The target is an SGNH hydrolase-type esterase domain-containing protein from Eubacteriales. Its site combines a helix bearing both hydrophobic and charged side chains with neighboring loops and short helices that present aromatic rings.

Target sequence: MEHTPNEGSKLIKKLANDRYTLYREINRELPMGGIILVGDSLVQNFPINELYNGSNRILNRGIFGSTTYDVINQLDDMANVLKPDTVIIWVGTNDFMPIVPHNAEKEVAKRIIDIADLVKLQKSNTKILILSLLPVNTSSHPKIYHDWLRGKDNDKLKNTNEEIERLCKLQNYEFLDLFSLFLDMNNQLQLNYTIDGTHINFAAYKVVFNLLKPYLQ

Starting 66-residue minibinder: SRSFLDDLLDFFRRIGVSDDELDEFRELAERYGDNTAFILIAAIIRFPDDLKPGDYDELEDLLDDY

This is the structural model for those sequences.
Amino acid sequence: MEHTPNEGSKLIKKLANDRYTLYREINRELPMGGIILVGDSLVQNFPINELYNGSNRILNRGIFGSTTYDVINQLDDMANVLKPDTVIIWVGTNDFMPIVPHNAEKEVAKRIIDIADLVKLQKSNTKILILSLLPVNTSSHPKIYHDWLRGKDNDKLKNTNEEIERLCKLQNYEFLDLFSLFLDMNNQLQLNYTIDGTHINFAAYKVVFNLLKPYLQ
Amino acid sequence: SRSFLDDLLDFFRRIGVSDDELDEFRELAERYGDNTAFILIAAIIRFPDDLKPGDYDELEDLLDDY
């Protein structure tokens, strides 16, 4: 099945690219500064502006399915062009898909840090916050949509978060560990916080938002 | 009035997806609310063997109507 990806894969990539193109066009019309979130579907689905009642401009620039490679390739258009005051980075769980090259835990963690380094290269006083990867639920519970799991593994996710944290300490980046917060007694993503075992629900986004508040002033 | 999900499930029924599979998918898809692009992505991932090349043009057209 050599590089005729199924037609569904092409449509999904087109939809992601349409969103990227729209955000690039919007960003060209915006003033400098603000708070920008970059990442995948966890960012895209985050209703942060519904929850936020402050005066800062918060831009959601999440694109479903994004890997760390995608965020790196798109970073200038999604964030750096605006010289933001804060960038919140939440990406990496999709890097574990088998098709993604160089996806050992340390390699994924390094690319997450590379995103932060690239932001700081463009504006050295930008505040960086890196959010940990979340656990998944891989159980047989009927709520779990196994088609989303696509190479995700809680041991890999945990190990990746440990490396991200280590690198954040070395680079003096803020790291917010969400992983253990959302685990149940079986080390799975808590059912009451997830739609499908991979994506989180509004209750979980409220928890994340409350932890983000110090960074959204 | 018809939702995007109703039209999407009718499409998959027409191409041969069983009612049991569609009922199961509906329960999942309703959790995503009006996130039509995400519902479409979930369906494509769920039912890839039923889809043929021309079907993706029809699905894109369906999404554009909503």

All structures and binding outcomes here are computer predictions, not measurements. Each candidate is built from the parent sequence, the best design so far, and its substitutions carry forward only where stated. Residues belong to the binder unless identified as the target's.

## Candidate 1

Ile41→Asp/Ala42→Ile alters two neighbors: Ile41 rests against target Ile12, Phe64 and Trp148, while Ala42 touches target Trp148 and hydrogen-bonds through its backbone to target Tyr145. The pair is predicted to impair binding severely. No reliable bound arrangement emerges, perhaps because of buried charge, crowding or both.

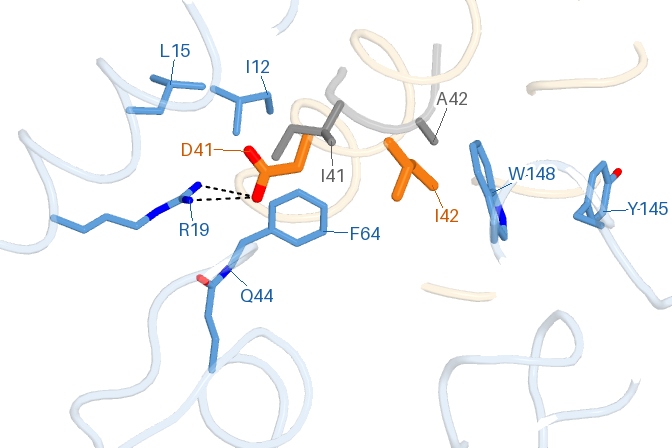
Ile41→Asp/Ala42→Ile near target Ile12, Phe64 and Trp148, with old side chains gray, new ones orange and target residues blue. Only one of the repeated predictions is pictured each time, with dashes for its possible hydrogen bonds; the description keeps to bonds found in a majority of the models.

## Candidate 2

Ala42→Glu/Pro53→Ser replaces the same alanine and a proline touching target Glu7. Predicted binding trails far behind that of the parent sequence. The binder cannot be placed with confidence; glutamate may be too large and polar beside target Trp148.

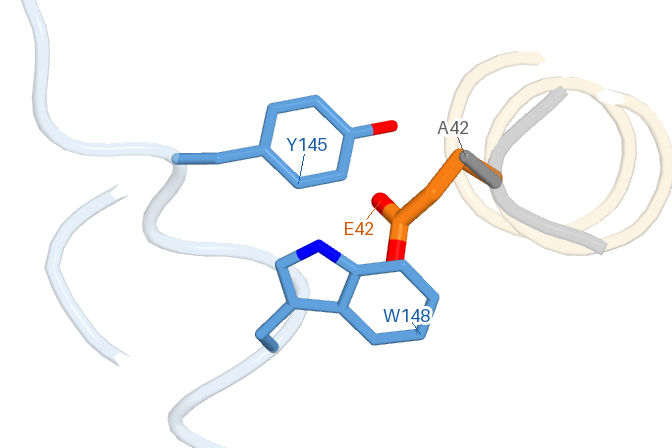
Ala42→Glu, overlaid on the parent's pose, beside target Tyr145 and Trp148.

## Candidate 3

Arg31→Gly/Phe38→Asp removes an arginine hydrogen-bonded to the target backbone at Lys143 and Ile195, and a ring lying against target Trp148 and His199. The change sharply decreases computed affinity. No convincing complex forms, plausibly because aspartate is a poor partner for those aromatic surfaces.

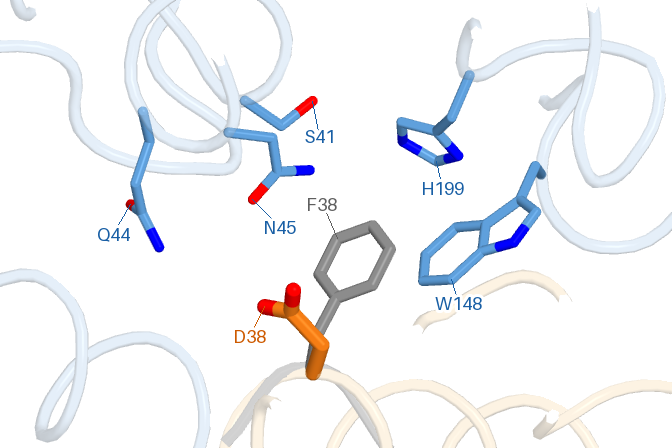
Phe38→Asp, overlaid on the parent's pose, near target Trp148 and His199.

## Candidate 4

Phe38→Met/Asp65→Arg replaces that ring again, along with an aspartate lacking stable target contacts. The pair is expected to improve binding and is kept. Met38 reaches target Asn45 as well as Trp148 and His199, and Arg46 gains a hydrogen bond to target Tyr145. Flexible methionine may fit better, though Arg65 could contribute without touching the target.

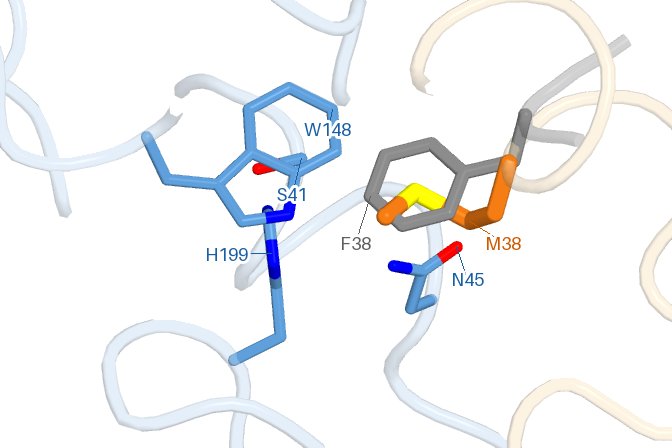
Phe38→Met among target Asn45, Trp148 and His199.

## Candidate 5

Arg31→Met/Arg46→Pro exchanges two arginines, the first bonded to the target backbone, the second to target Tyr145 and, by a salt bridge, Asp147. Modelled binding falls short of the parent's. Both replacements touch the target but lose these polar bonds, a likely cost, and proline may also strain its helix.

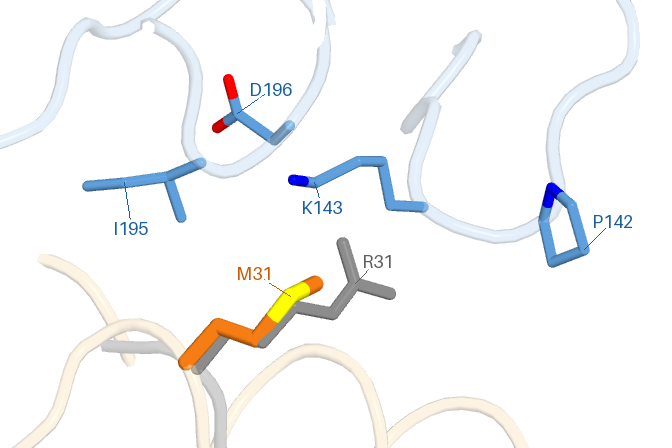
Arg31→Met beside target Lys143 and Ile195.

## Candidate 6

Leu28→Ile/Leu63→Tyr changes one leucine against target Tyr145 and another just grazing target Leu15. The change increases predicted affinity and joins the parent sequence. Ile28 retains its contact, Tyr63 settles onto target Leu15, and Phe25 now meets target Tyr145. Broader hydrophobic coverage may outweigh Met38 losing touch with target Trp148.

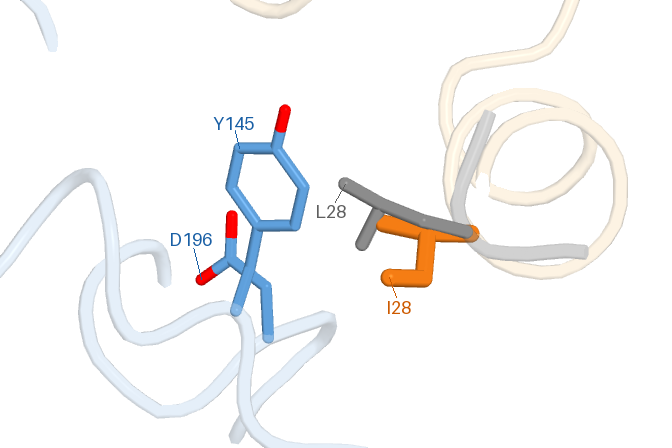
Leu28→Ile near target Tyr145 and Asp196.

## Candidate 7

Leu51→His/Lys52→Asn alters two loop residues with no lasting hold on the target. The pair is predicted to make little difference to binding. Neither newcomer engages the target, which probably explains the tolerance.

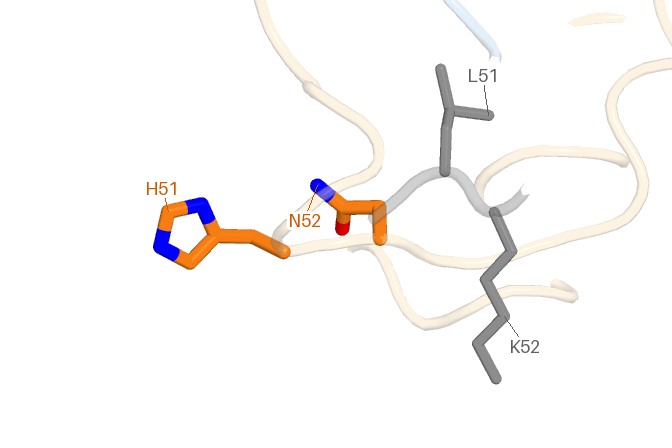
Leu51→His/Lys52→Asn, with the parent overlaid on the new pose and no target residue close enough to draw.

## Candidate 8

Ile41→Met/Asp49→Met replaces the isoleucine against target Ile12, Phe64 and Trp148, plus an unengaged loop residue. Computed binding resembles that of the parent sequence. Met41 keeps the same partners, suggesting that this patch accepts another hydrophobic shape, while Met49 remains unengaged.

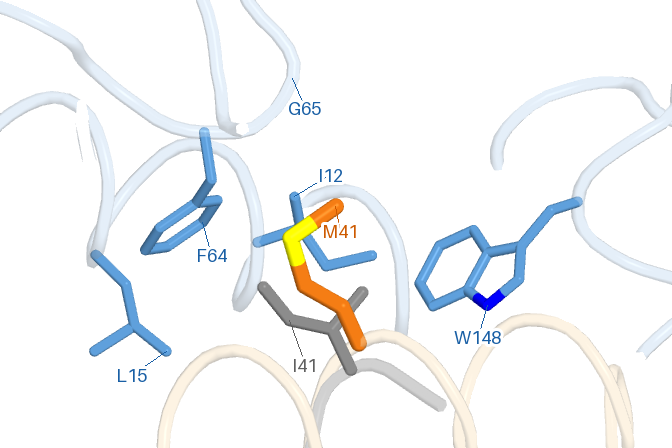
Ile41→Met among target Ile12, Phe64 and Trp148.

## Candidate 9

Ala37→Gln/Asp64→Arg lengthens two helical residues that lack consistent target partners. The change raises modelled affinity and is carried forward. Gln37 hydrogen-bonds to target Gln44, and Arg64 forms a salt bridge with target Asp18 despite the target's positive Lys14 nearby. Either new bond could account for the gain.

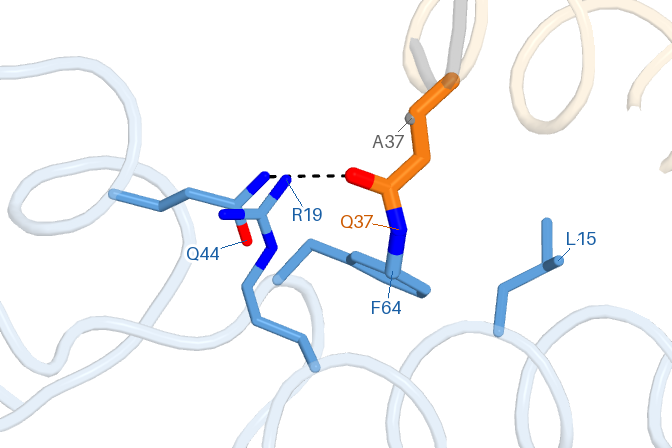
Ala37→Gln near target Arg19, Gln44 and Phe64.

## Candidate 10

Ser3→Thr/Arg31→Asn changes a serine outside the interface and the arginine bonded to target Lys143 and Ile195. The pair is expected to leave binding about the same. Asn31 only brushes target Ile195, so the arginine's bonds appear dispensable. That points toward Asp38 and Pro46 as the trouble in candidates 3 and 5.

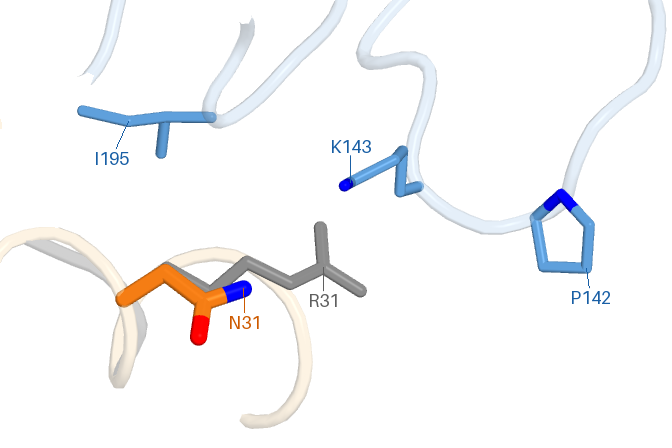
Arg31→Asn beside target Pro142, Lys143 and Ile195.

## Candidate 11

Phe25→Trp/Tyr56→Asp replaces one ring on target Tyr145 and another on target Glu7 and Gly8. Predicted binding roughly matches the parent's. Trp25 gains a hydrogen bond to target Tyr145 as Arg46 loses its own, and Asp56 touches target Leu11. Gains and losses may cancel.

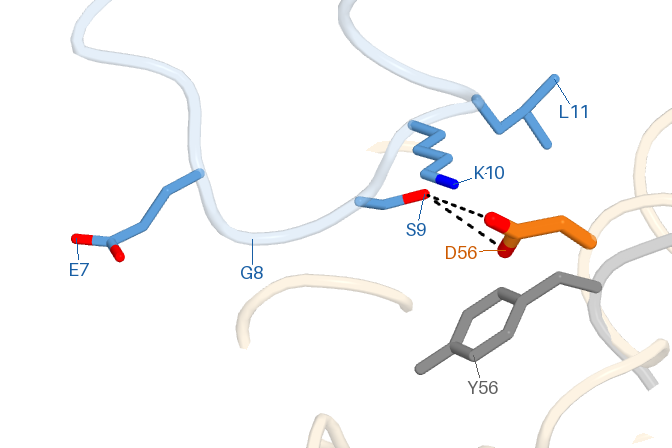
Tyr56→Asp near target Glu7, Gly8 and Leu11.

## Candidate 12

Leu40→Phe/Ala42→Val enlarges a leucine skimming target Leu11 and Leu15, and the alanine against target Tyr145 and Trp148. The change lowers computed affinity. Phe40 makes fuller contact, but positions 42 and 46 lose their hydrogen bonds to target Tyr145. Branched valine may wedge this region apart.

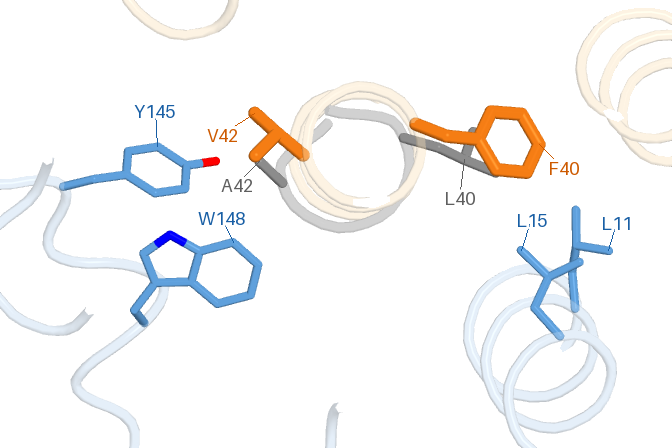
Leu40→Phe/Ala42→Val with target Leu11, Leu15, Tyr145 and Trp148.

## Candidate 13

Leu40→Ile/Ile45→His alters the same leucine and an isoleucine spanning target Tyr145, Asp147 and Trp148. The pair has little predicted effect on binding. Ile40 stays marginal and His45 retains only target Trp148, which may be the contact that matters here.

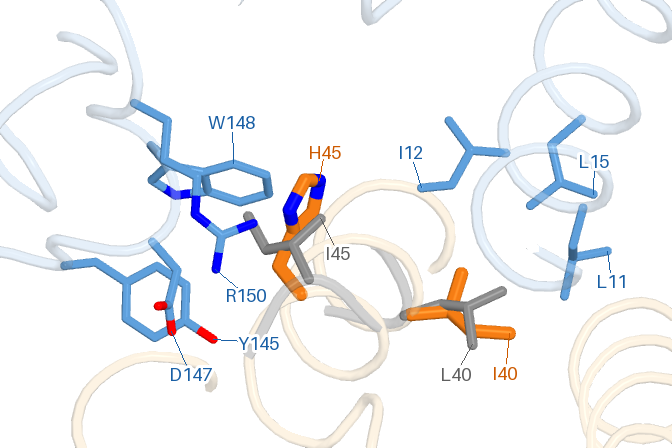
Leu40→Ile/Ile45→His with target Leu11, Leu15, Asp147 and Trp148.

## Candidate 14

Phe25→Gly/Asn35→Ile removes a ring against target Tyr145 and an amide hydrogen-bonded to target Asn45. Modelled binding falls far below that of the parent sequence. Both contacts vanish, the binder shifts, and Arg46 loses its hydrogen bond to target Tyr145. One or both original residues likely help to position the binder.

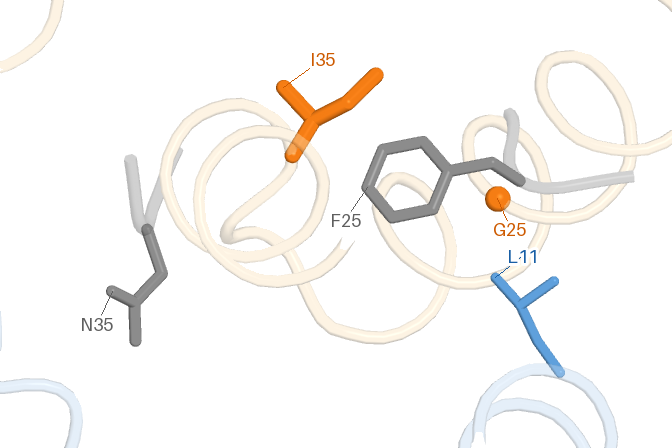
Phe25→Gly/Asn35→Ile and target Leu11, with the parent overlaid on the new pose.

## Candidate 15

Met38→Leu/Ile45→Val changes the methionine now resting on target His199 and the isoleucine across target Tyr145, Asp147 and Trp148. The change leaves predicted affinity essentially unaltered. Leu38 meets target Trp148, and Val45 keeps target Asp147 and Trp148, so similar hydrophobic side chains seem to suffice.

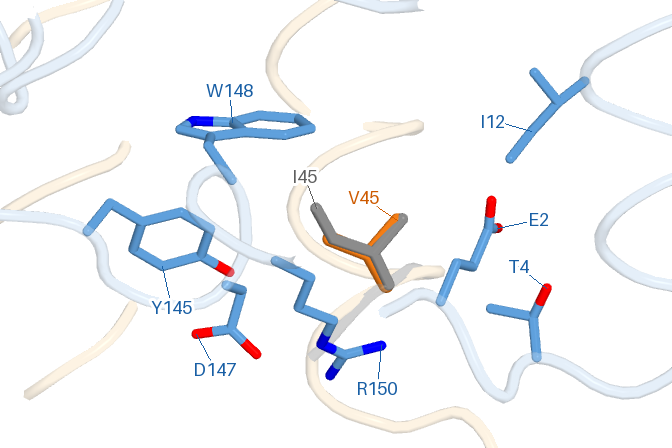
Ile45→Val near target Tyr145, Asp147 and Trp148.

## Candidate 16

Ala42→Ile/Tyr56→His revisits the alanine beside target Tyr145 and Trp148 and the tyrosine on target Glu7 and Gly8. The pair is expected to weaken binding greatly. His56 hydrogen-bonds to target Glu7 and Ile42 keeps the backbone bond, but target Tyr145 loses its Phe25 contact and Arg46 hydrogen bond. Candidate 12 shares those losses, suggesting that bulk at position 42 displaces its neighbors.

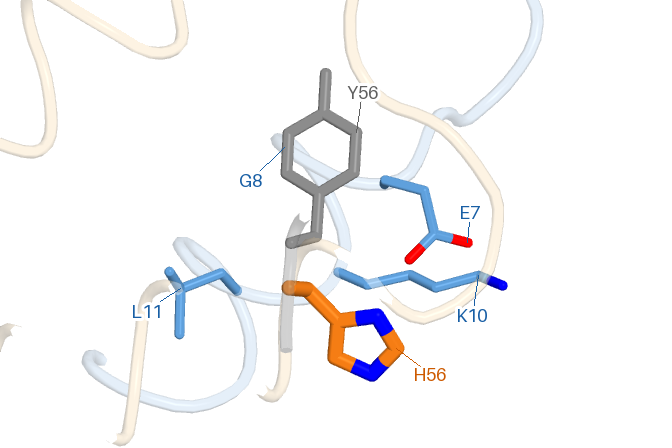
Tyr56→His near target Glu7, Gly8 and Leu11.

## Candidate 17

Ile44→Leu/Tyr56→Arg replaces that tyrosine together with an isoleucine against target Gly8, Leu11 and Ile12. Computed binding surpasses the parent's, and both substitutions are kept. Leu44 preserves those contacts, while Arg56 lies along target Lys10 and Leu11 and forms a salt bridge with target Glu7. That attraction may outweigh repulsion from the lysine, though Leu44 could also help.

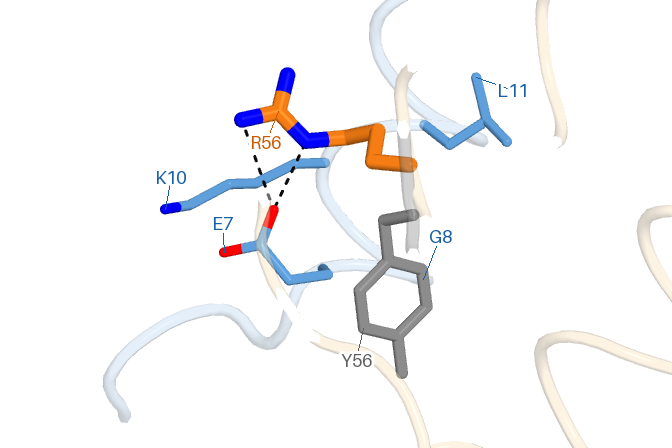
Tyr56→Arg beside target Glu7, Lys10 and Leu11.

## Candidate 18

Leu44→Met/Arg56→Phe changes the leucine on target Gly8, Leu11 and Ile12 and the arginine paired with target Glu7. The change reduces modelled affinity. Met44 loses target Gly8, and Phe56 touches target Glu7 and Gly8 but cannot form a salt bridge. Either loss could be responsible.

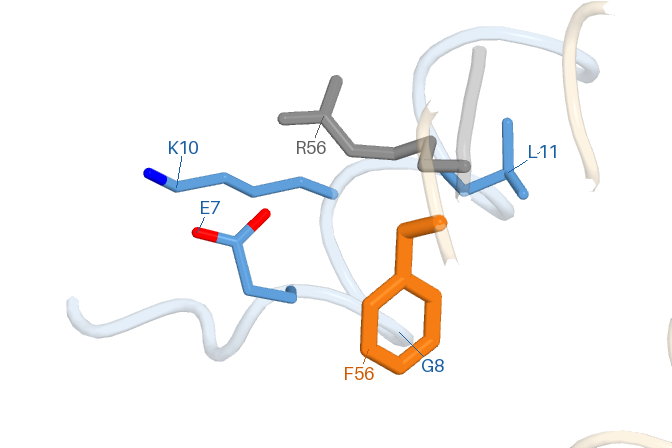
Arg56→Phe beside target Glu7, Gly8 and Lys10.

## The resulting binder

Candidate 17 is the best design overall, with predicted binding far better than at the start. It carries Leu28→Ile/Ala37→Gln/Phe38→Met/Ile44→Leu/Tyr56→Arg/Leu63→Tyr/Asp64→Arg/Asp65→Arg.

Final sequence: SRSFLDDLLDFFRRIGVSDDELDEFREIAERYGDNTQMILIAALIRFPDDLKPGDRDELEDLYRRY

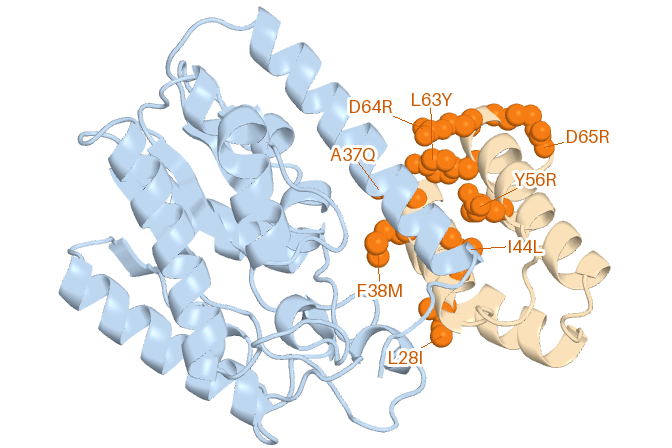
The final complex, with the target pale blue, the binder pale orange and side chains that differ from the start as orange spheres.

Because substitutions come in pairs, individual preferences are inferences. The predictions favor a hydrophobic center, with binder positions 38, 41 and 44 covering target Leu11, Ile12, Phe64, Trp148 and His199, and a small alanine at 42. Around target Tyr145, they favor an aromatic ring at 25, an aliphatic side chain at 28 and arginine at 46, which also pairs with target Asp147.

Farther out, the preferred binder offers amides at 35 and 37 to target Asn45 and Gln44, arginines at 56 and 64 to target Glu7 and Asp18, and tyrosine at 63 to target Leu15. Binder positions 31, 45, 49, 51 and 52 tolerate some variation. The predictions argue against acidic residues at 38 or 41, added bulk at 42, proline at 46, and giving up the contacts at 25 and 35 together.